Designing a nanobody against archaeal SepF

The nanobody covered a patch of the archaeal cell division protein SepF where a helical face lay beside a strand and a loop, mixing nonpolar side chains with charged ones. All structures here were predicted, and every effect on binding was inferred from those computed interfaces rather than measured.

Target sequence: MQKTESPTYLKAITIRDQSDIHSIKDDMKKNMILILRVTPLAQKDVEQLRKLVEELYAQAKNFNADIARLGEERIIVTPPGVKIWKPEYDLK

Starting nanobody: QLQLVESGGGLVQAGGSMRLSCAASRNSNILYMGWHRQAPGKQRELVAKIFGVGIDYADSVKGRFTISRDNTKNTVYLQMNSLKVEDTAVYYCAAKDIGRDFDYWGQGTQVTVSS

In silico complex, binder last:
């Protein structure tokens, strides 16, 4: 039996507008690691970025995905089965 | 638990300057940090926030207040210039942690601007 191998993709996306949320949510369903550069939206309107990130967080919970800040300019979203190591885990 | 420690409040004359500091107790997934204030008899209002490289100010403080961040210490500062009596309030540091359902707040620091 020959196994078909499908790579797990990592995709970098620059978020420029709150409406970009729709394509990001679609990409979250595709079993990809997403690296989201938030700088353009953050410079434009911090409140819109907050709302977008809270919406992504809610969807990540629904899909058993993970989400975290990656430095000052980026957010990382991972598919189910890939967990982000967080600082509180080091306290155990 | 994340703890926020404010410092720098006190009494200052109108037209004067004051700098507030807020340090997070550990380096976690802090989405944003910022300052709110509550004057006697009024609702708590946003003063300034910093979200990655983005910065937002309340209209009432634009041009007079400056928020900045020490990226190495998870600390934000609020430089308050040209202070007015109406800036008198308790100033609260706030942070939003990604992956949590709630915000973190400091205990507040009193800023009093005398005429």

Residues are numbered sequentially along each chain, not by an antibody scheme. At the start, CDR1 hydrogen bonded to the target's strand at Arg69, CDR2 lay against the helical face, and CDR3 reached both. Each design was made from the incumbent, the best sequence up to that point.

The first design made the change V53N in CDR2, where the valine rested against target Thr39 and Gln43. It was predicted to bind more weakly. No reliable pose emerged, so the loss of the valine's nonpolar contact was only a possible reason.

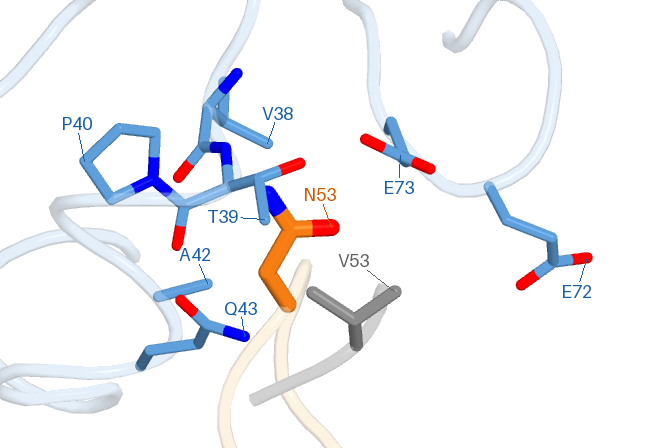
V53N laid onto the earlier pose near target Thr39 and Gln43, with the old side chain gray, the new one orange and target residues blue. Dashes in these pictures mark polar contacts in a single prediction; only those that persist from model to model count as bonds in the text.

G52L added a side chain to a CDR2 glycine that only grazed target Glu72. This was expected to enhance affinity greatly, and the design became the incumbent. Leu52 nestled against target Val38, Arg69, Glu72 and Ile75, while binder Val53 gained a backbone-to-backbone hydrogen bond with Glu72. Filling a vacant, partly hydrophobic hollow probably outweighed the packing lost at target Val46 and Ala68.

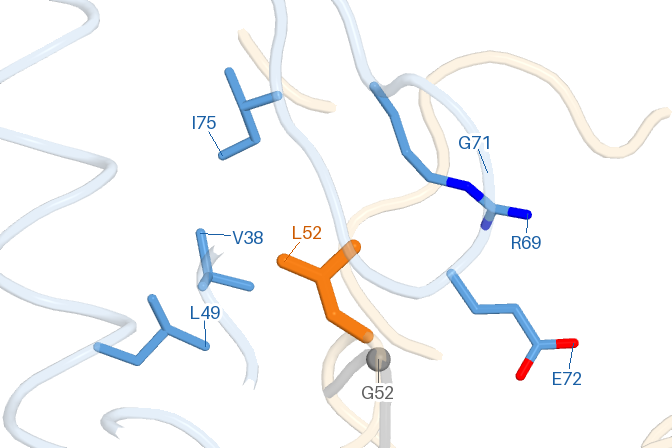
G52L with target Val38, Arg69, Glu72 and Ile75.

V53P replaced the valine, which now touched target Thr39, Glu72 and Glu73 besides making that backbone bond. The change was predicted to destabilize the complex. Proline met target Val38, Ala42 and Glu73, but the bond to Glu72 disappeared, plausibly because proline has no amide hydrogen and constrains the loop.

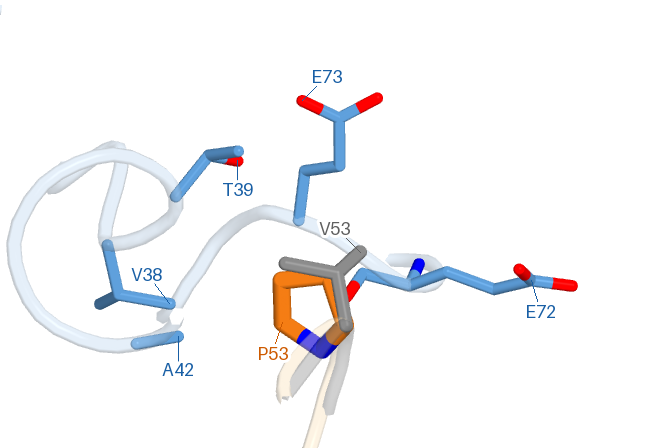
V53P with target Val38, Ala42, Glu72 and Glu73.

The next design combined N27L, I55D and I98Q. Binder Asn27 had hydrogen bonded to target Arg69, Ile55 had brushed target Val46, and Ile98 had lain on target Val53 and Ile67. Much weaker binding was predicted, and the model found no dependable pose. Making two nonpolar residues polar and removing a hydrogen bond could each have contributed.

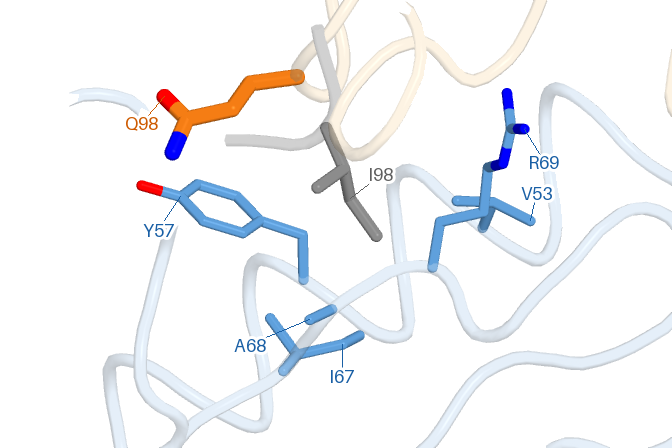
I98Q laid onto the earlier pose, with target Val53, Tyr57 and Ile67.

L52G, V53G and I98L came together, removing two side chains that covered target Val38, Thr39, Ile75 and the Glu72 loop, and reshaping the one on target Val53 and Ile67. The set was expected to reduce affinity. The glycines made only glancing contacts, while Leu98 met target Tyr57, Ile67 and Ala68. Emptying the hollow was a likely cost, given the G52L result, though the three effects were not separated.

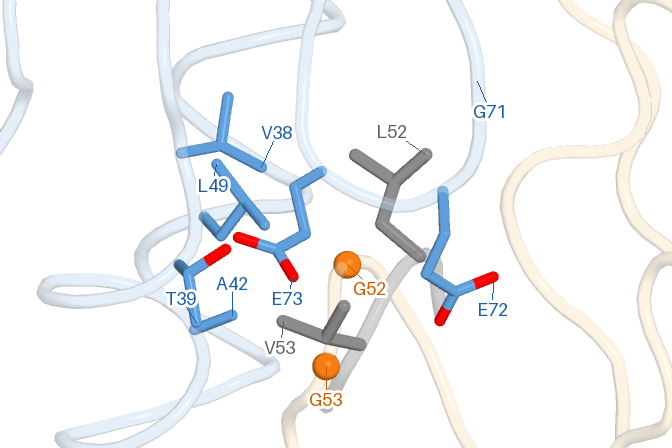
L52G and V53G with target Val38, Thr39 and Glu72.

Another design carried N27E, N29W and V53R. Both asparagines had hydrogen bonded to target Arg69, Asn29 also touching Ala68, and the valine had adjoined target Thr39, Glu72 and Glu73. The combination was predicted to destabilize the complex severely. With no trustworthy pose, no single change could be blamed, although disrupting CDR1's bonds to the strand was one possibility.

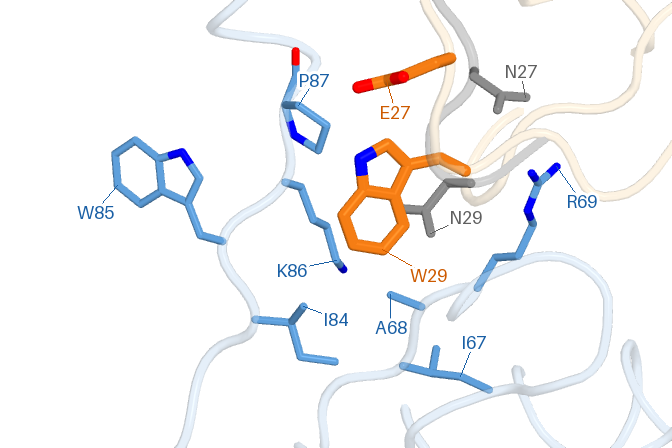
N29W and N27E laid onto the earlier pose, with target Ala68, Arg69 and Trp85.

F51I shrank a CDR2 residue that lay across target Val46, Leu49, Arg50 and Val53. The design was predicted to bind more tightly and took over as the incumbent. Ile51 kept the first three contacts, and binder Ile98 gained packing against target Ala68 and Arg69. A smaller aliphatic group may have let the nanobody settle closer to the strand.

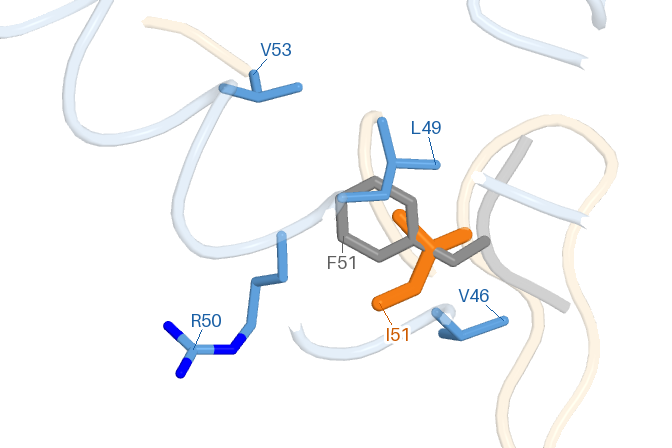
F51I with target Val46, Leu49, Arg50 and Val53.

L52T, V53A and D56L then altered CDR2 together. The leucine had contacted target Val38, Leu49, Arg69 and Ile75, the valine target Thr39 and Glu72, and the aspartate, faintly, target Val46. A large reduction in affinity was expected. The pose was uncertain, but shortening two packed side chains could have left their sites underfilled.

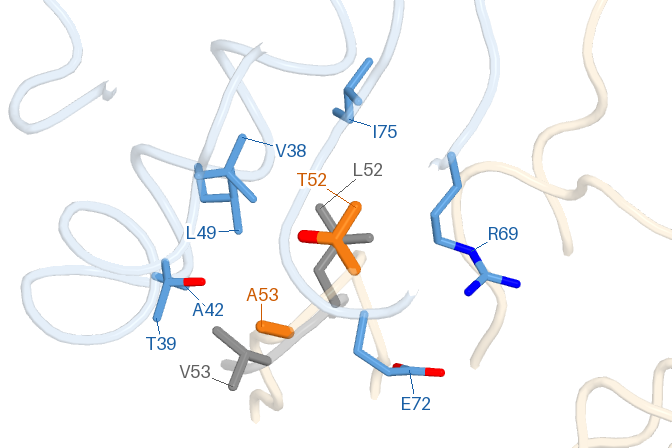
L52T and V53A with target Val38, Thr39, Leu49 and Ile75.

R100F changed a CDR3 arginine with no lasting target contact. Weaker binding was predicted. The phenylalanine found no steady partner either, while binder Ile98 lost packing on target Val53 and Arg69, and the binder's framework Arg69 lost it on target Glu72. The effect was presumably indirect, perhaps through the loop's shape.

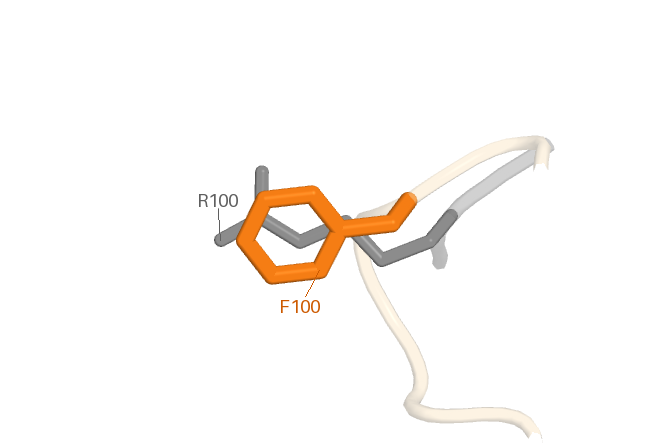
R100F with the old binder laid onto the new pose and no target residue near enough to draw.

I51L exchanged isomers at the position facing target Val46, Leu49 and Arg50. Predicted affinity was essentially unchanged, so Ile51 stayed. Leucine reached the same three residues, suggesting that branching mattered little here.

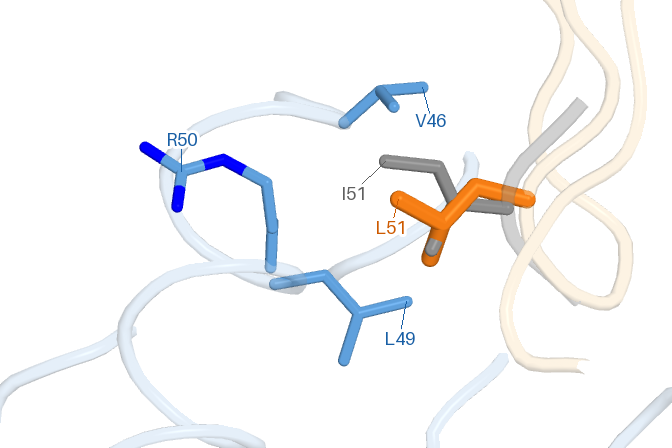
I51L with target Val46, Leu49 and Arg50.

V53H put a ring in place of the valine that touched target Thr39 and bonded to the backbone of Glu72. It was expected to reduce affinity. Histidine lay against target Thr39 and Glu73, but the backbone bond was gone, as was framework Arg69's packing on Glu72. A poorer fit to that loop was the likely cause.

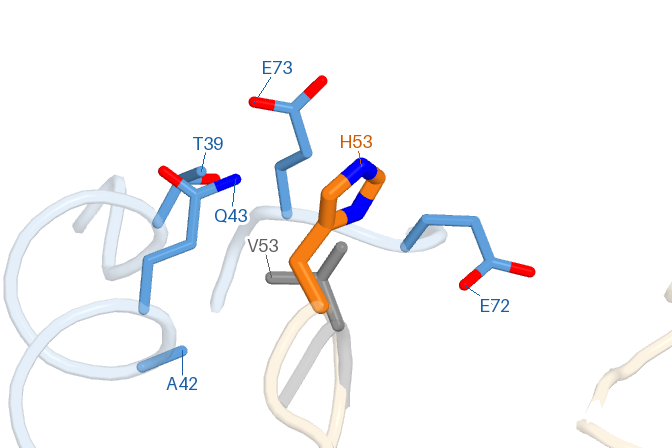
V53H with target Thr39, Glu72 and Glu73.

R26K kept the positive charge of a CDR1 residue that scarcely reached target Glu88. The design was predicted to bind more weakly. Lysine skimmed target Tyr89, and binder Asp101 gained a salt bridge to target Lys61, but packing was lost between binder Ile98 and target Arg69 and between the framework and target Glu72. The local contacts did not explain the result.

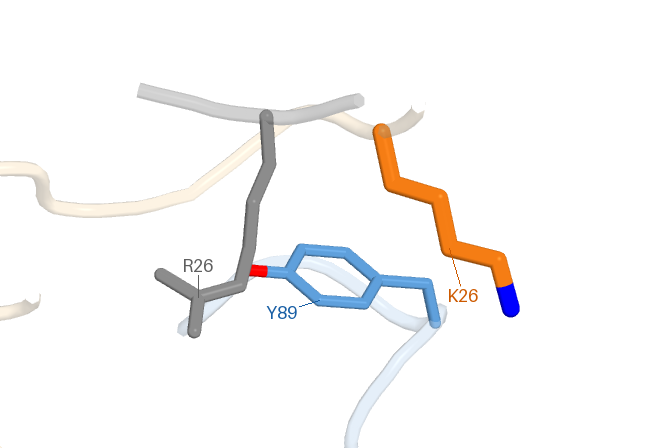
R26K with target Tyr89, the old binder laid onto the new pose.

G54L enlarged a CDR2 glycine in light contact with target Ala42 and Val46. Strong destabilization of the complex was predicted, with no credible pose. There may have been no room for leucine, or the turn may have needed glycine's backbone freedom.

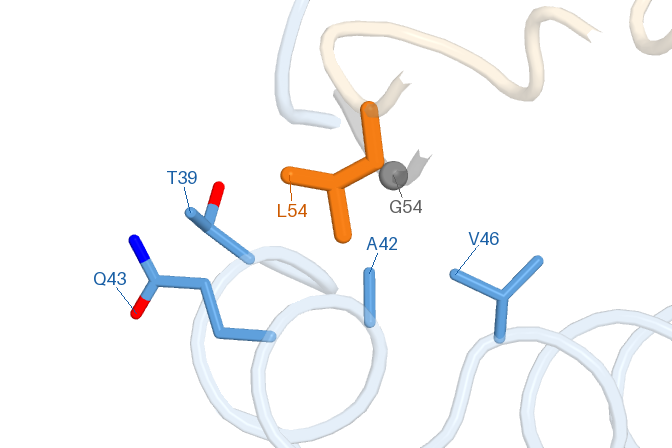
G54L with target Ala42, Gln43 and Val46.

L52K placed a charge where leucine sat among target Val38, Leu49, Arg69 and Ile75. This design was predicted to bind far more weakly. It could not be placed reliably, but burying an amino group among nonpolar residues and beside an arginine would probably be costly.

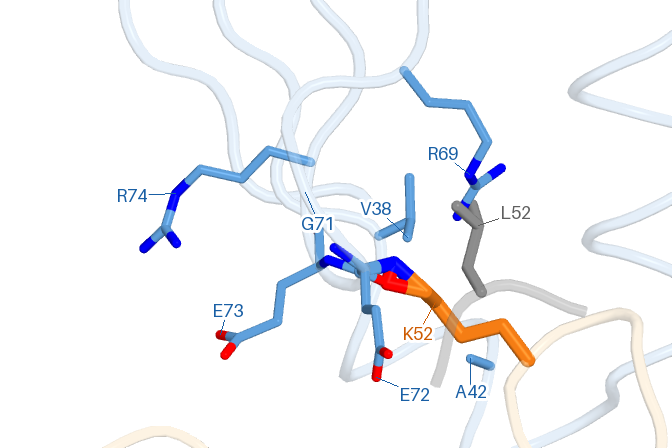
L52K with target Val38, Arg69 and Glu72.

V53R was next made alone, replacing the valine at target Thr39 and the Glu72 backbone. Expected affinity stayed about level, and the incumbent was kept. Arginine lay along target Thr39, Glu72 and Glu73 and formed a salt bridge with Glu72. That may have offset the lost backbone bond and reduced packing elsewhere, including that of Leu52 on target Leu49.

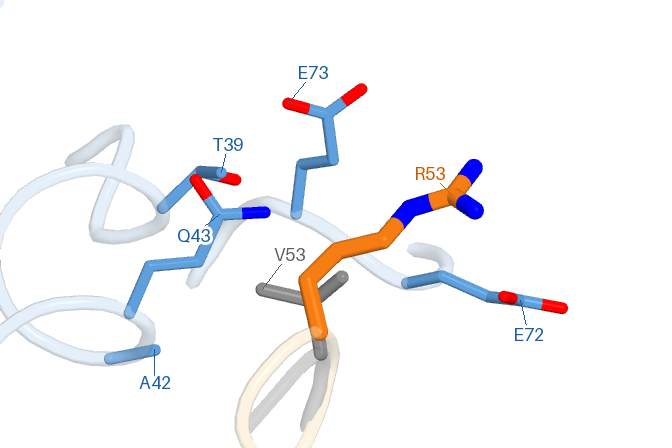
V53R with target Thr39, Glu72 and Glu73.

S28F, V53I and D103Y made one change in each CDR. The serine had touched target Pro87, the valine had met target Thr39 and Glu72, and the aspartate had no steady partner. Together they were predicted to stabilize the complex, giving a new incumbent. Phe28 spread over target Ala68, Lys86 and Pro87, and Ile53 kept the backbone bond while packing against target Thr39, Glu72 and Glu73. Tyr103 made no lasting contact. Broader packing probably helped, but no one change could be credited.

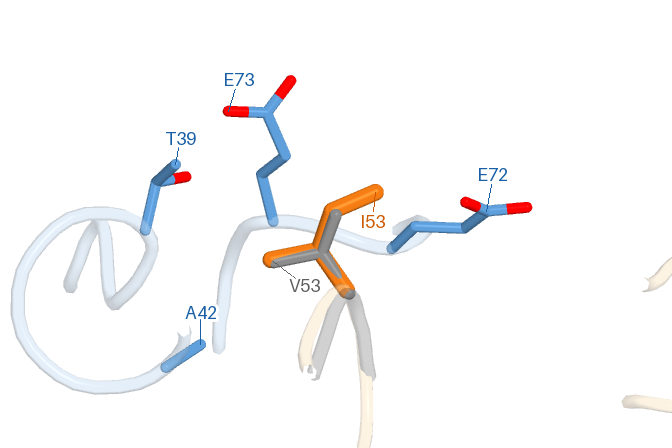
V53I with target Thr39, Glu72 and Glu73.

That design was the best overall. It carried S28F, F51I, G52L, V53I and D103Y, had a confidently modelled interface, and was predicted to bind far more tightly than the start.

Final nanobody: QLQLVESGGGLVQAGGSMRLSCAASRNFNILYMGWHRQAPGKQRELVAKIILIGIDYADSVKGRFTISRDNTKNTVYLQMNSLKVEDTAVYYCAAKDIGRDFYYWGQGTQVTVSS

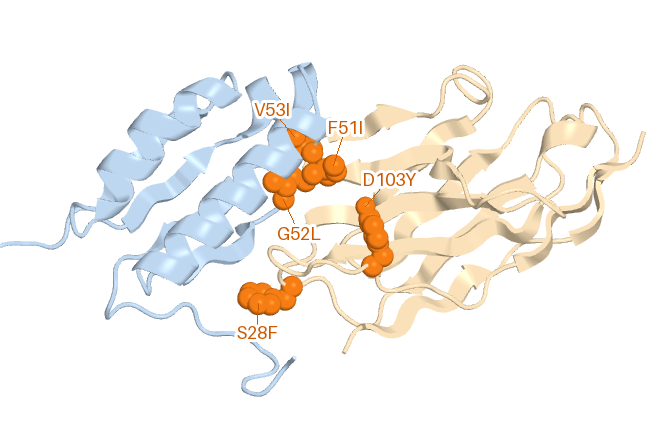
The whole final complex, with the target pale blue, the binder pale orange and side chains that differ from the start as orange spheres.

The predictions favored a nonpolar run in CDR2. The largest gain came from leucine at binder position 52, in the hollow lined by target Val38, Leu49, Arg69 and Ile75. Position 51 suited isoleucine or leucine against the helix better than phenylalanine. Position 53 suited valine or isoleucine, which kept the backbone bond to target Glu72, and tolerated arginine. Around this core, the best design retained hydrogen bonds from Asn29 and Ile30 to target Arg69, hydrophobic Ile98 between helix and strand, and aromatic Phe28 near target Pro87, though none of these was tested alone. The changes to avoid, by these predictions, were lysine or glycine at binder position 52, asparagine, proline or histidine at 53, and a bulky leucine for Gly54. Even binder Arg26 and Arg100, with little direct contact, fared better than their replacements.